# Shaping a helical minibinder against CheW

The target is CheW from Cohnella, a coupling protein of bacterial chemotaxis. The site considered here brings together loops, short strands and the helix near its C terminus.

Target sequence: MHDEREQYVECGLAGQRYAIRISEIQEIIRMQRITPLPEAPYYVQGITGLRGSILPVVCLRKLFGIPEKTEDKRTRIVVVQHGTASLGIIVDHVSSVLTFEQIQTTEGSLNRQQSSLIAIGKHADGLFGIISMDKVMESLYA

Starting binder, 93 residues: RRRRRRRRSLAQRLKRAFERFERLYRRRNRRRNRRARRRNRRRAYRFDELLFHLLKRMMKKLLKALDDGGDEKTPKKFRTFRRILRALGAILR

Modelled complex:
């Protein structure tokens, strides 16, 4: 019973704390060569190869409208899987695996700034914005 | 006169490259969809749709930029995009 709670991976972005369901994460890799795509949407960094496949890579700072920073040794690509599709998400760093005692959905998605933030996770040391990979994927189709 | 011909040639080469890629993409999806139907499942490859959607949107933007006169970087952007389509097509084969 106690370990039945869904696990999340903590991701950092501009000093703010976010979380992604671990079941959506395929793997976490260091930054690697990303081939830019001409005329792609601003937040699409490009494409990169991973184990014989090609995946698009999105910069989460750009998607969230956060000022860019120069990548450093902590910068990671979180490879997420949704259905049969894979997508790379650039984050400032990846920290820990958490569970939340309480998850509070944002009612009606009234967060006009970040539609992909669908809930708040409450943990002993603070609050985390929970990112929906479904919503991120939807923004790429928009 | 020579510039207009060059622009038409760039557009035609891009359109042909995308058509070849689209045929490979659609052929690959038909094989995958037949497998899904045989297993009585309704899933489609959403990631393939996402990448295809992005590439199609990018092609449209490149063609529009060329129609608007383009700039000195336009031919390189077209060459880069065609190279990407060729590489992706090879993966689909």
């Amino acid at each position: 019973m106690h370990d039945e709670r869904e696990q999340y991976v903590e991701c950092g972005l501009a000093g703010q704390r976010y979380a992604i369901r671990i079941s959506e994460i395929q793997e976490i890799i260091r930054m690697q060569r990303i081939t830019p795509l001409p005329e792609a949407p601003y937040y699409v960094q490009g494409i990169t190869g991973l184990r014989g496949s090609i995946l698009p890579v999105v910069c989460l700072r750009k998607l969230f409208g956060i000022p860019e920073k120069t990548e450093d040794k902590r910068t990671r690509i979180v490879v997420v899987q949704h259905g049969t599709a894979s997508l790379g998400i650039i984050v400032d760093h990846v920290s820990s695996v958490l569970t939340f005692e309480q998850i509070q959905t944002t009612e009606g998605s009234l967060n006009r700034q970040q539609s992909s933030l669908i809930a708040i996770g409450k943990h002993a040391d603070g609050l985390f914005g929970i990112i929906s990979m479904d919503k991120v994927m939807e923004s790429l189709y928009a | 006169r020579r510039r207009r011909r060059r622009r038409r040639s760039l557009a035609q080469r891009l359109k042909r490259a995308f058509e070849r890629f689209e045929r490979l993409y659609r052929r690959r999806n038909r094989r995958r969809n037949r497998r899904a139907r045989r297993r009585n499942r309704r899933r489609a490859y959403r990631f393939d749709e996402l990448l295809f959607h992005l590439l199609k949107r990018m092609m449209k933007k490149l063609l529009k930029a060329l129609d608007d006169g383009g700039d000195e970087k336009t031919p390189k952007k077209f060459r880069t995009f065609r190279r990407i389509l060729r590489a992706l097509g090879a993966i689909l084969r």

All structures and outcomes here are model predictions, and experiments might disagree. Binder residues are identified by position, while names combining a letter and a number belong to the target.

## The binder's loop and second helix

The first mutant changes R to I at position 46, in a loop, and M to Y at position 59, in helix 2. Neither old residue has definable contacts, because the starting binder cannot be placed reliably. Taken together, the substitutions appear to favor predicted binding, and both are kept. Position 46 forms a backbone-to-backbone hydrogen bond with I54, while position 59 finds no lasting partner. Isoleucine may suit an extended backbone, but either change could be responsible.

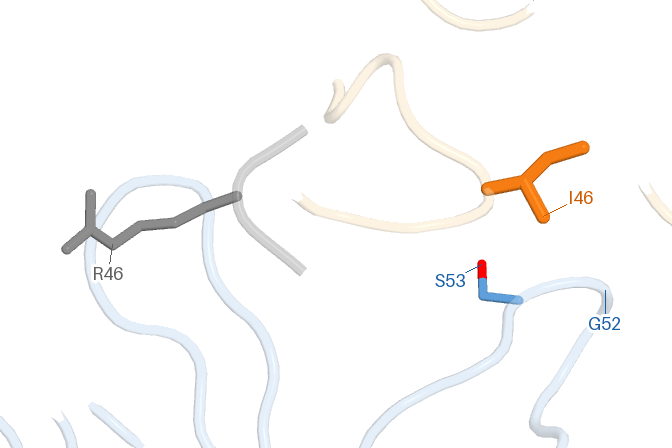
R to I at position 46 near target G52 and S53, with the old side chain gray, the new one orange and target residues blue. Dashes in these pictures mark polar contacts in a single prediction; only those that persist from model to model count as bonds in the text.

Next comes M to I at position 58, where methionine rests against L37, P38, E39 and A40. In the model, this renders the binder far stickier, and it is carried forward. Isoleucine touches the same residues except P38. Position 54 shifts from P56 to L37, and position 77 reaches E39. A compact, less flexible side chain probably seats the helix better against this target loop.

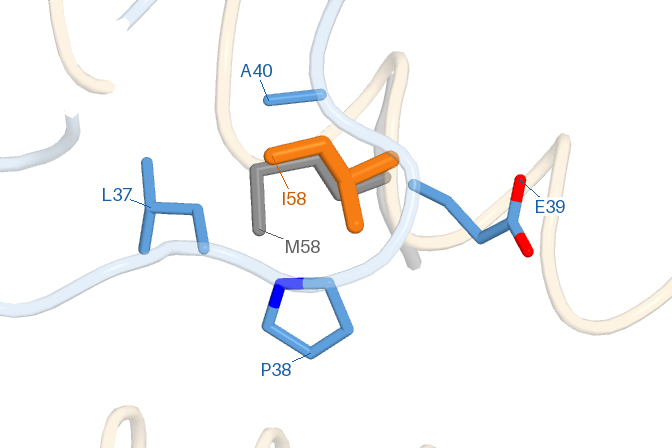
M to I at position 58 beside target L37 to A40.

The following mutant combines I to R at position 46 with F to V at position 47, neither of which has a steady contact at this stage. It is predicted to stick about as well as the best design so far, and is not kept. Arginine's backbone bonds to G52 and I54, and valine grazes I54. Main-chain pairing here apparently does not require isoleucine.

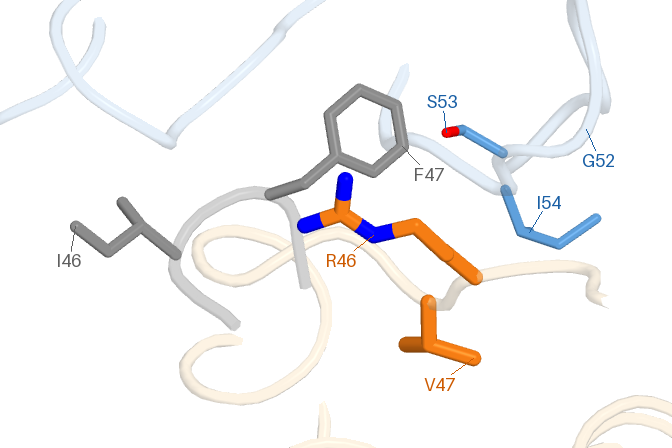
I to R at position 46 and F to V at position 47 near target G52, S53 and I54.

H to I at position 53 accompanies I to L at position 58. The histidine lies against Y141, and the isoleucine against L37, E39 and A40. The pair makes for a far worse predicted binder. Position 53 still meets Y141, but leucine misses E39. Side-chain shape may matter at either position, since preserving hydrophobicity at 58 does not protect this mutant.

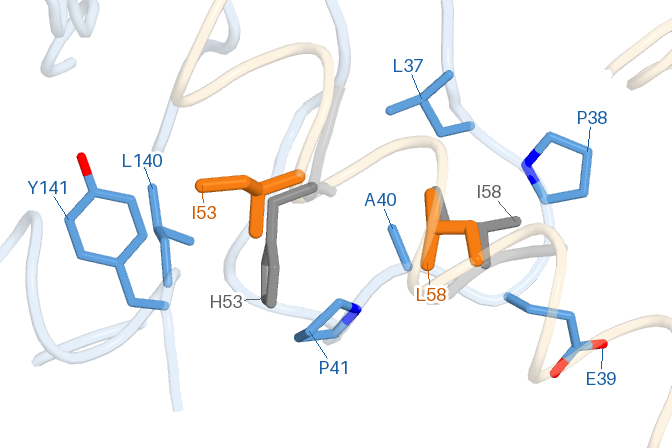
I to L at position 58 and H to I at position 53, with target L37 to P41, L140 and Y141.

R to Q at position 28, in helix 1, comes with Y to M at position 45, in the loop. Neither old residue holds the target. Together they appear to favor computed binding, and both join the best design so far. The methionine's backbone hydrogen-bonds to S53, while glutamine stays uninvolved. That bond may help secure the loop, though the substitutions are not tested separately.

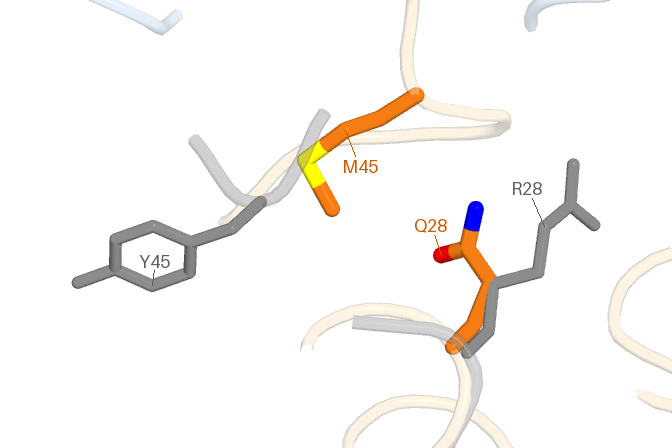
Y to M at position 45 and R to Q at position 28, with no target residue near enough to draw.

## Along helix 2

E to P at position 49 is paired with D to A at position 67. The glutamate only brushes Y141, and the aspartate has no stable contact. These changes render the modelled binder less sticky. Proline grazes T84 and Y141, alanine contributes no contact, and position 51 loses P56. Proline may subtly reshape the start of the helix.

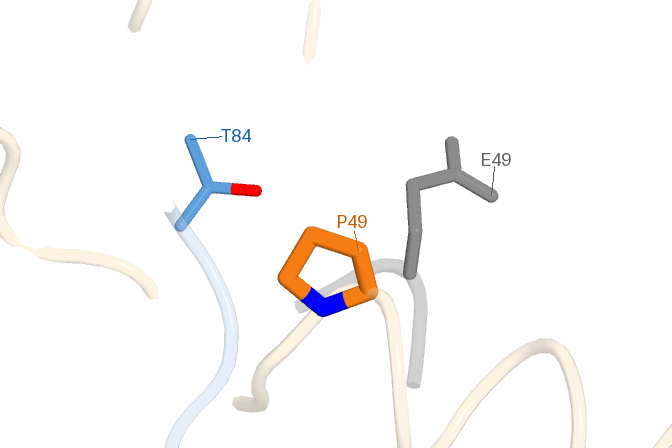
E to P at position 49 near target T84.

Another mutant carries H to F at position 53 and K to Q at position 61. The histidine now both touches Y141 and hydrogen-bonds to its backbone, while the lysine forms a salt bridge with E39. The mutant is predicted to stick worse than the best design so far. Phenylalanine keeps the packing without the hydrogen bond, and neutral glutamine hardly reaches E39. Either polar loss could explain the decline.

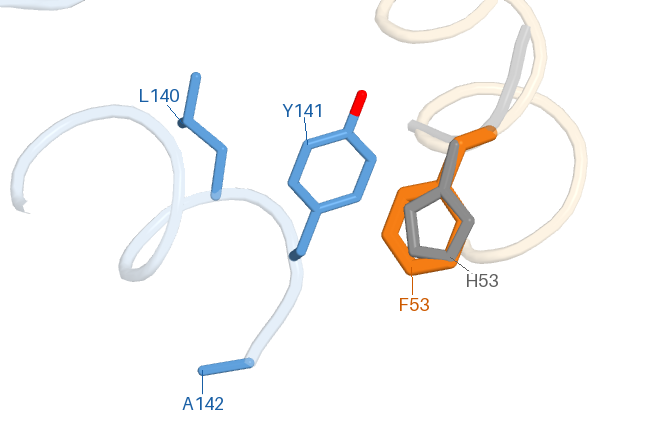
H to F at position 53 beside target L140, Y141 and A142.

E to P at position 49 returns, this time with G to A at position 89 in helix 3. The glutamate skims Y141, and the glycine has no regular partner. The combination makes for a worse predicted binder. Proline again grazes T84 and Y141, position 51 again loses P56, and position 88 loses I54. The repetition casts suspicion on proline without isolating it.

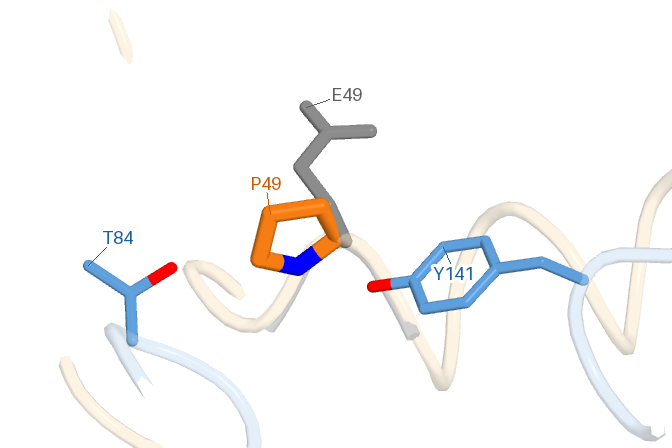
E to P at position 49 near target T84 and Y141.

## The target loop from T35 to E39

L to V at position 54 is combined with I to S at position 84. Both original residues press against L37, and the isoleucine also meets T35. The pair appears to disfavor predicted binding strongly. The binder can no longer be placed with confidence. Shortening one side chain and making the other small and polar probably dismantles the hydrophobic cover over L37.

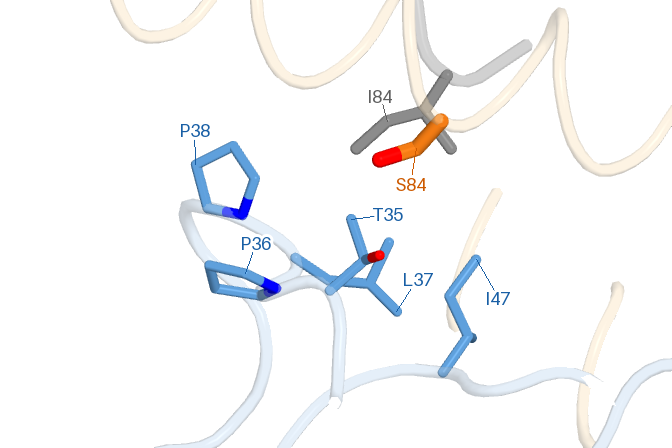
I to S at position 84 near target T35 to P38 and I47.

Next are L to I at position 62 and K to S at position 77. The leucine touches E39, while the lysine lies along P38 and E39 and makes a salt bridge to the latter. In the model, the binder becomes neither appreciably more nor less sticky, so the changes are set aside. Both new residues touch E39, and serine hydrogen-bonds to it. This salt bridge seems replaceable, perhaps because position 61 supplies another.

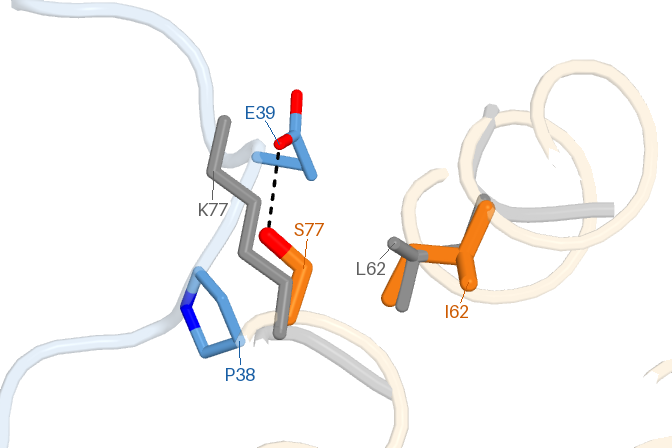
K to S at position 77 and L to I at position 62 beside target P38 and E39.

## The target's strands and neighboring loops

D to T at position 48 replaces an aspartate that touches A85 and hydrogen-bonds to the backbone of S86. This mutant is expected to stick worse than the best design so far. Threonine contacts T84 and A85 but lacks the bond. Aspartate's carboxylate probably accepts a backbone hydrogen bond that the shorter hydroxyl side chain cannot reproduce.

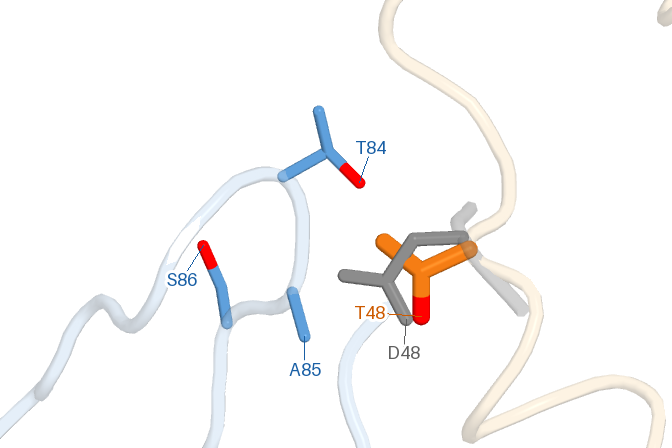
D to T at position 48 beside target T84, A85 and S86.

In helix 3, F to D at position 81 accompanies I to W at position 91. The phenylalanine rests on P38, and the isoleucine just reaches I54. The result is a far worse predicted binder, for which no reliable placement emerges. A charge replacing the aromatic ring could disrupt packing on P38, and bulky tryptophan could crowd the other position.

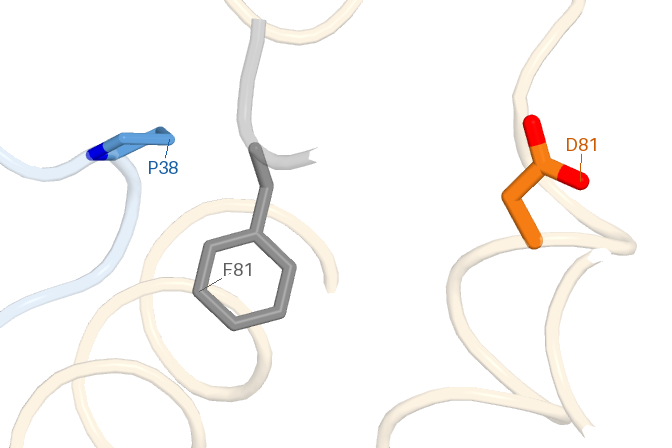
F to D at position 81 near target P38, with the mutant overlaid on the earlier pose.

I to L at position 46 comes with E to Q at position 49. The isoleucine's backbone is at this point bonded to I54, and the glutamate brushes Y141. Together they appear to disfavor computed binding. Leucine only skims G52, S53 and I54, without the bond, while glutamine still brushes Y141. Lost backbone pairing is a plausible cause, although every mutant lacking the glutamate has also declined.

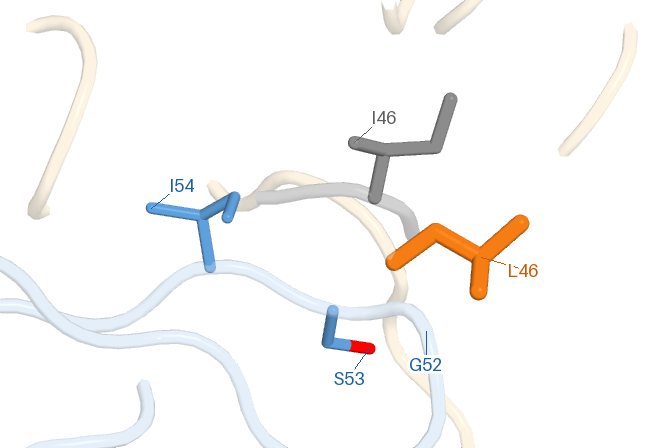
I to L at position 46 near target G52, S53 and I54.

D to S at position 48 is joined by L to M at position 50. The aspartate holds A85 and S86, and the leucine nestles among P56, A85, L87, L140 and Y141. The changes render the modelled binder less sticky. Methionine keeps those neighbors and adds M137, but serine, like threonine, loses the bond to S86. That shared loss may outweigh the extra packing.

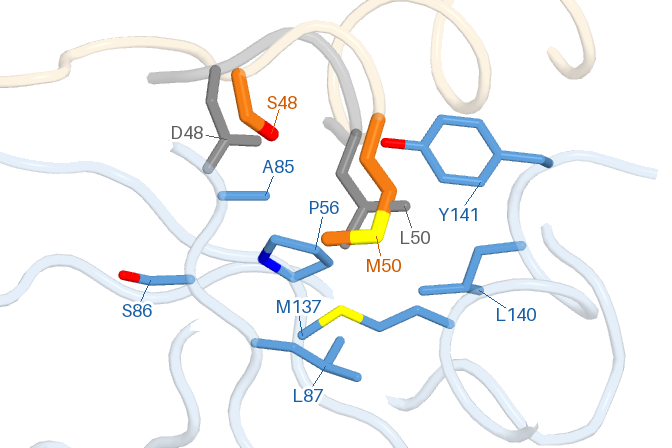
L to M at position 50 and D to S at position 48, with target P56, A85 to L87, M137, L140 and Y141.

## The target's C terminus and the binder's helices

I to M at position 46 is paired with R to P at position 57. The isoleucine pairs with the backbone of I54, and the arginine hydrogen-bonds to the backbones of S139, L140 and A142. The mutant is predicted to stick far worse than the best design so far. Neither new residue keeps a steady contact. Arginine probably caps the exposed carbonyls at the end of the target helix, which proline cannot do, and proline may also distort helix 2.

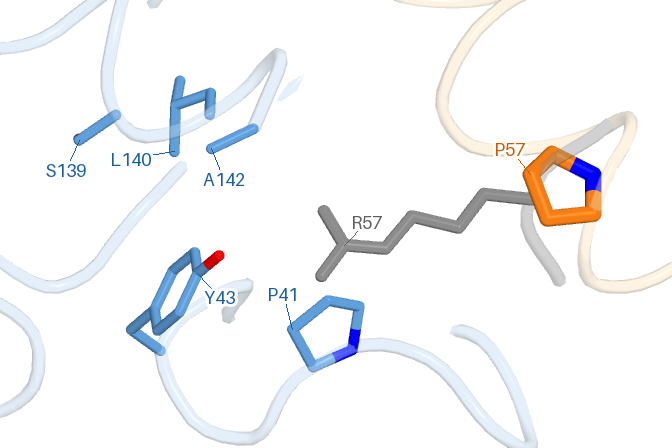
R to P at position 57 near target P41, Y43, S139, L140 and A142.

K to M at position 61 and K to R at position 77 replace both lysines that form salt bridges with E39. This makes for a worse predicted binder. Arginine preserves its bridge and packing, whereas methionine scarcely touches E39. As with glutamine earlier, losing the charge at position 61 is a likely cause.

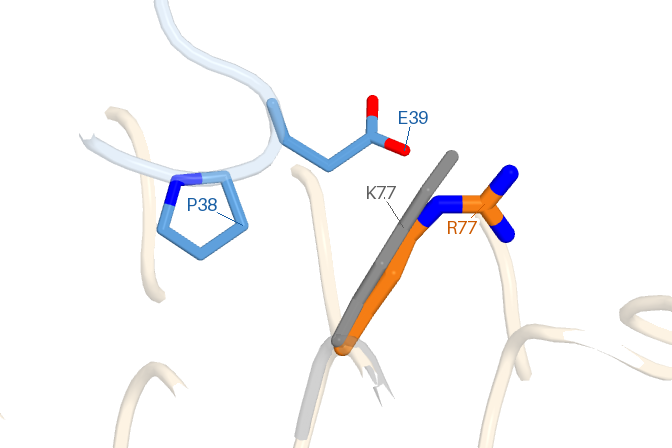
K to R at position 77 beside target P38 and E39.

A to Q at position 36 alters a helix 1 residue with no persistent target contact. Taken on its own, it appears neutral for predicted binding and is not adopted. Glutamine finds no partner either, as expected away from the interface.

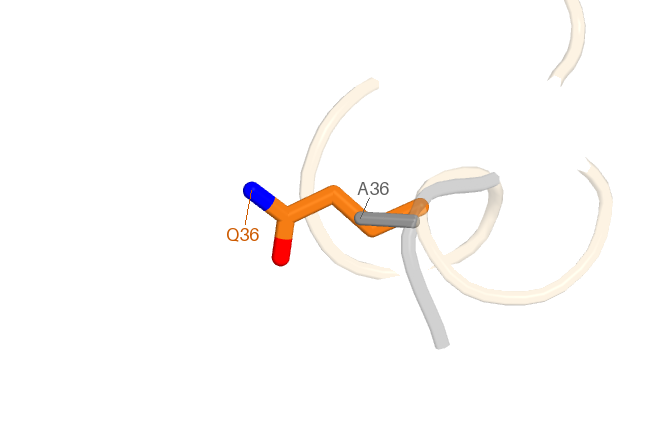
A to Q at position 36, with no target residue near enough to draw.

L to I at position 51 is combined with K to P at position 61. The leucine packs against I47, I54 and P56, and the lysine pairs with E39. In the model, the binder becomes far less sticky. Its pose shifts, isoleucine trades I47 for L55, proline leaves E39, and position 48 loses A85 and S86. A proline within the helix plausibly displaces the interface, though altered branching at position 51 may contribute.

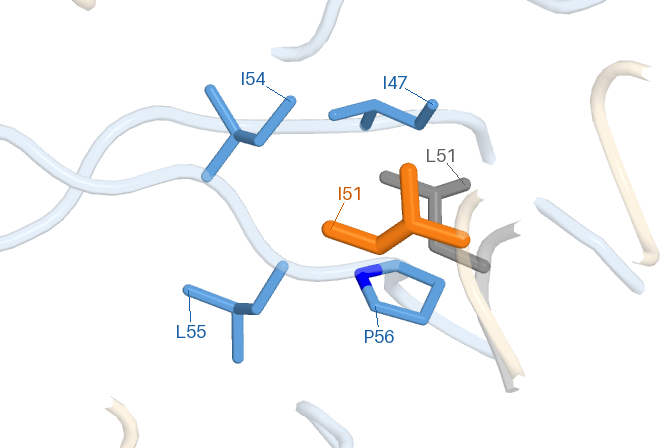
L to I at position 51 among target I47, I54, L55 and P56.

## What CheW asks of a binder

The best design overall carries R to Q at position 28, Y to M at position 45, R to I at position 46, M to I at position 58 and M to Y at position 59. It has a confidently modelled interface and is predicted to bind far better than the start.

Final sequence: RRRRRRRRSLAQRLKRAFERFERLYRRQNRRRNRRARRRNRRRAMIFDELLFHLLKRIYKKLLKALDDGGDEKTPKKFRTFRRILRALGAILR

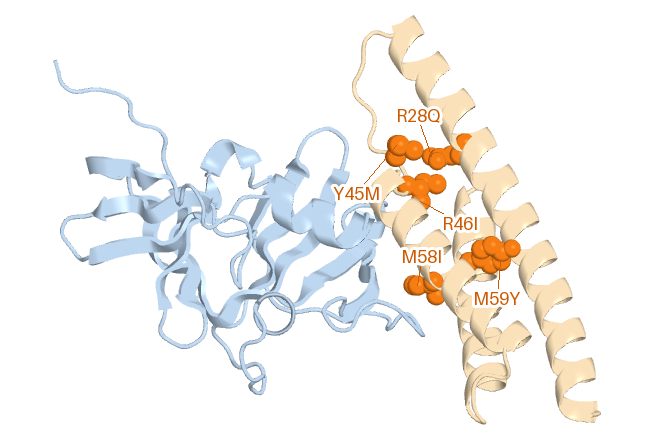
The final complex, with the target pale blue, the binder pale orange and side chains that differ from the start shown as orange spheres.

The predictions favor a hydrophobic face spanning helices 2 and 3. Leucines at positions 50 and 51 cover the patch around P56, while leucines at 54 and 55, isoleucines at 58 and 84, and phenylalanine at 81 enclose L37 and P38. Isoleucine in place of methionine at 58 is the one gain traced to a single substitution.

Around that face, the predictions favor specific polar partners: loop backbone at positions 45 and 46 for S53 and I54, aspartate at 48 for S86, histidine at 53 and arginine at 57 for the target's C-terminal backbone, and lysine at 61 for E39. Positions 36, 62 and 77 tolerate some change. Although most of the evidence comes from paired substitutions, it argues against prolines in helix 2, small or charged residues in the hydrophobic face, and trading these polar bonds for extra packing.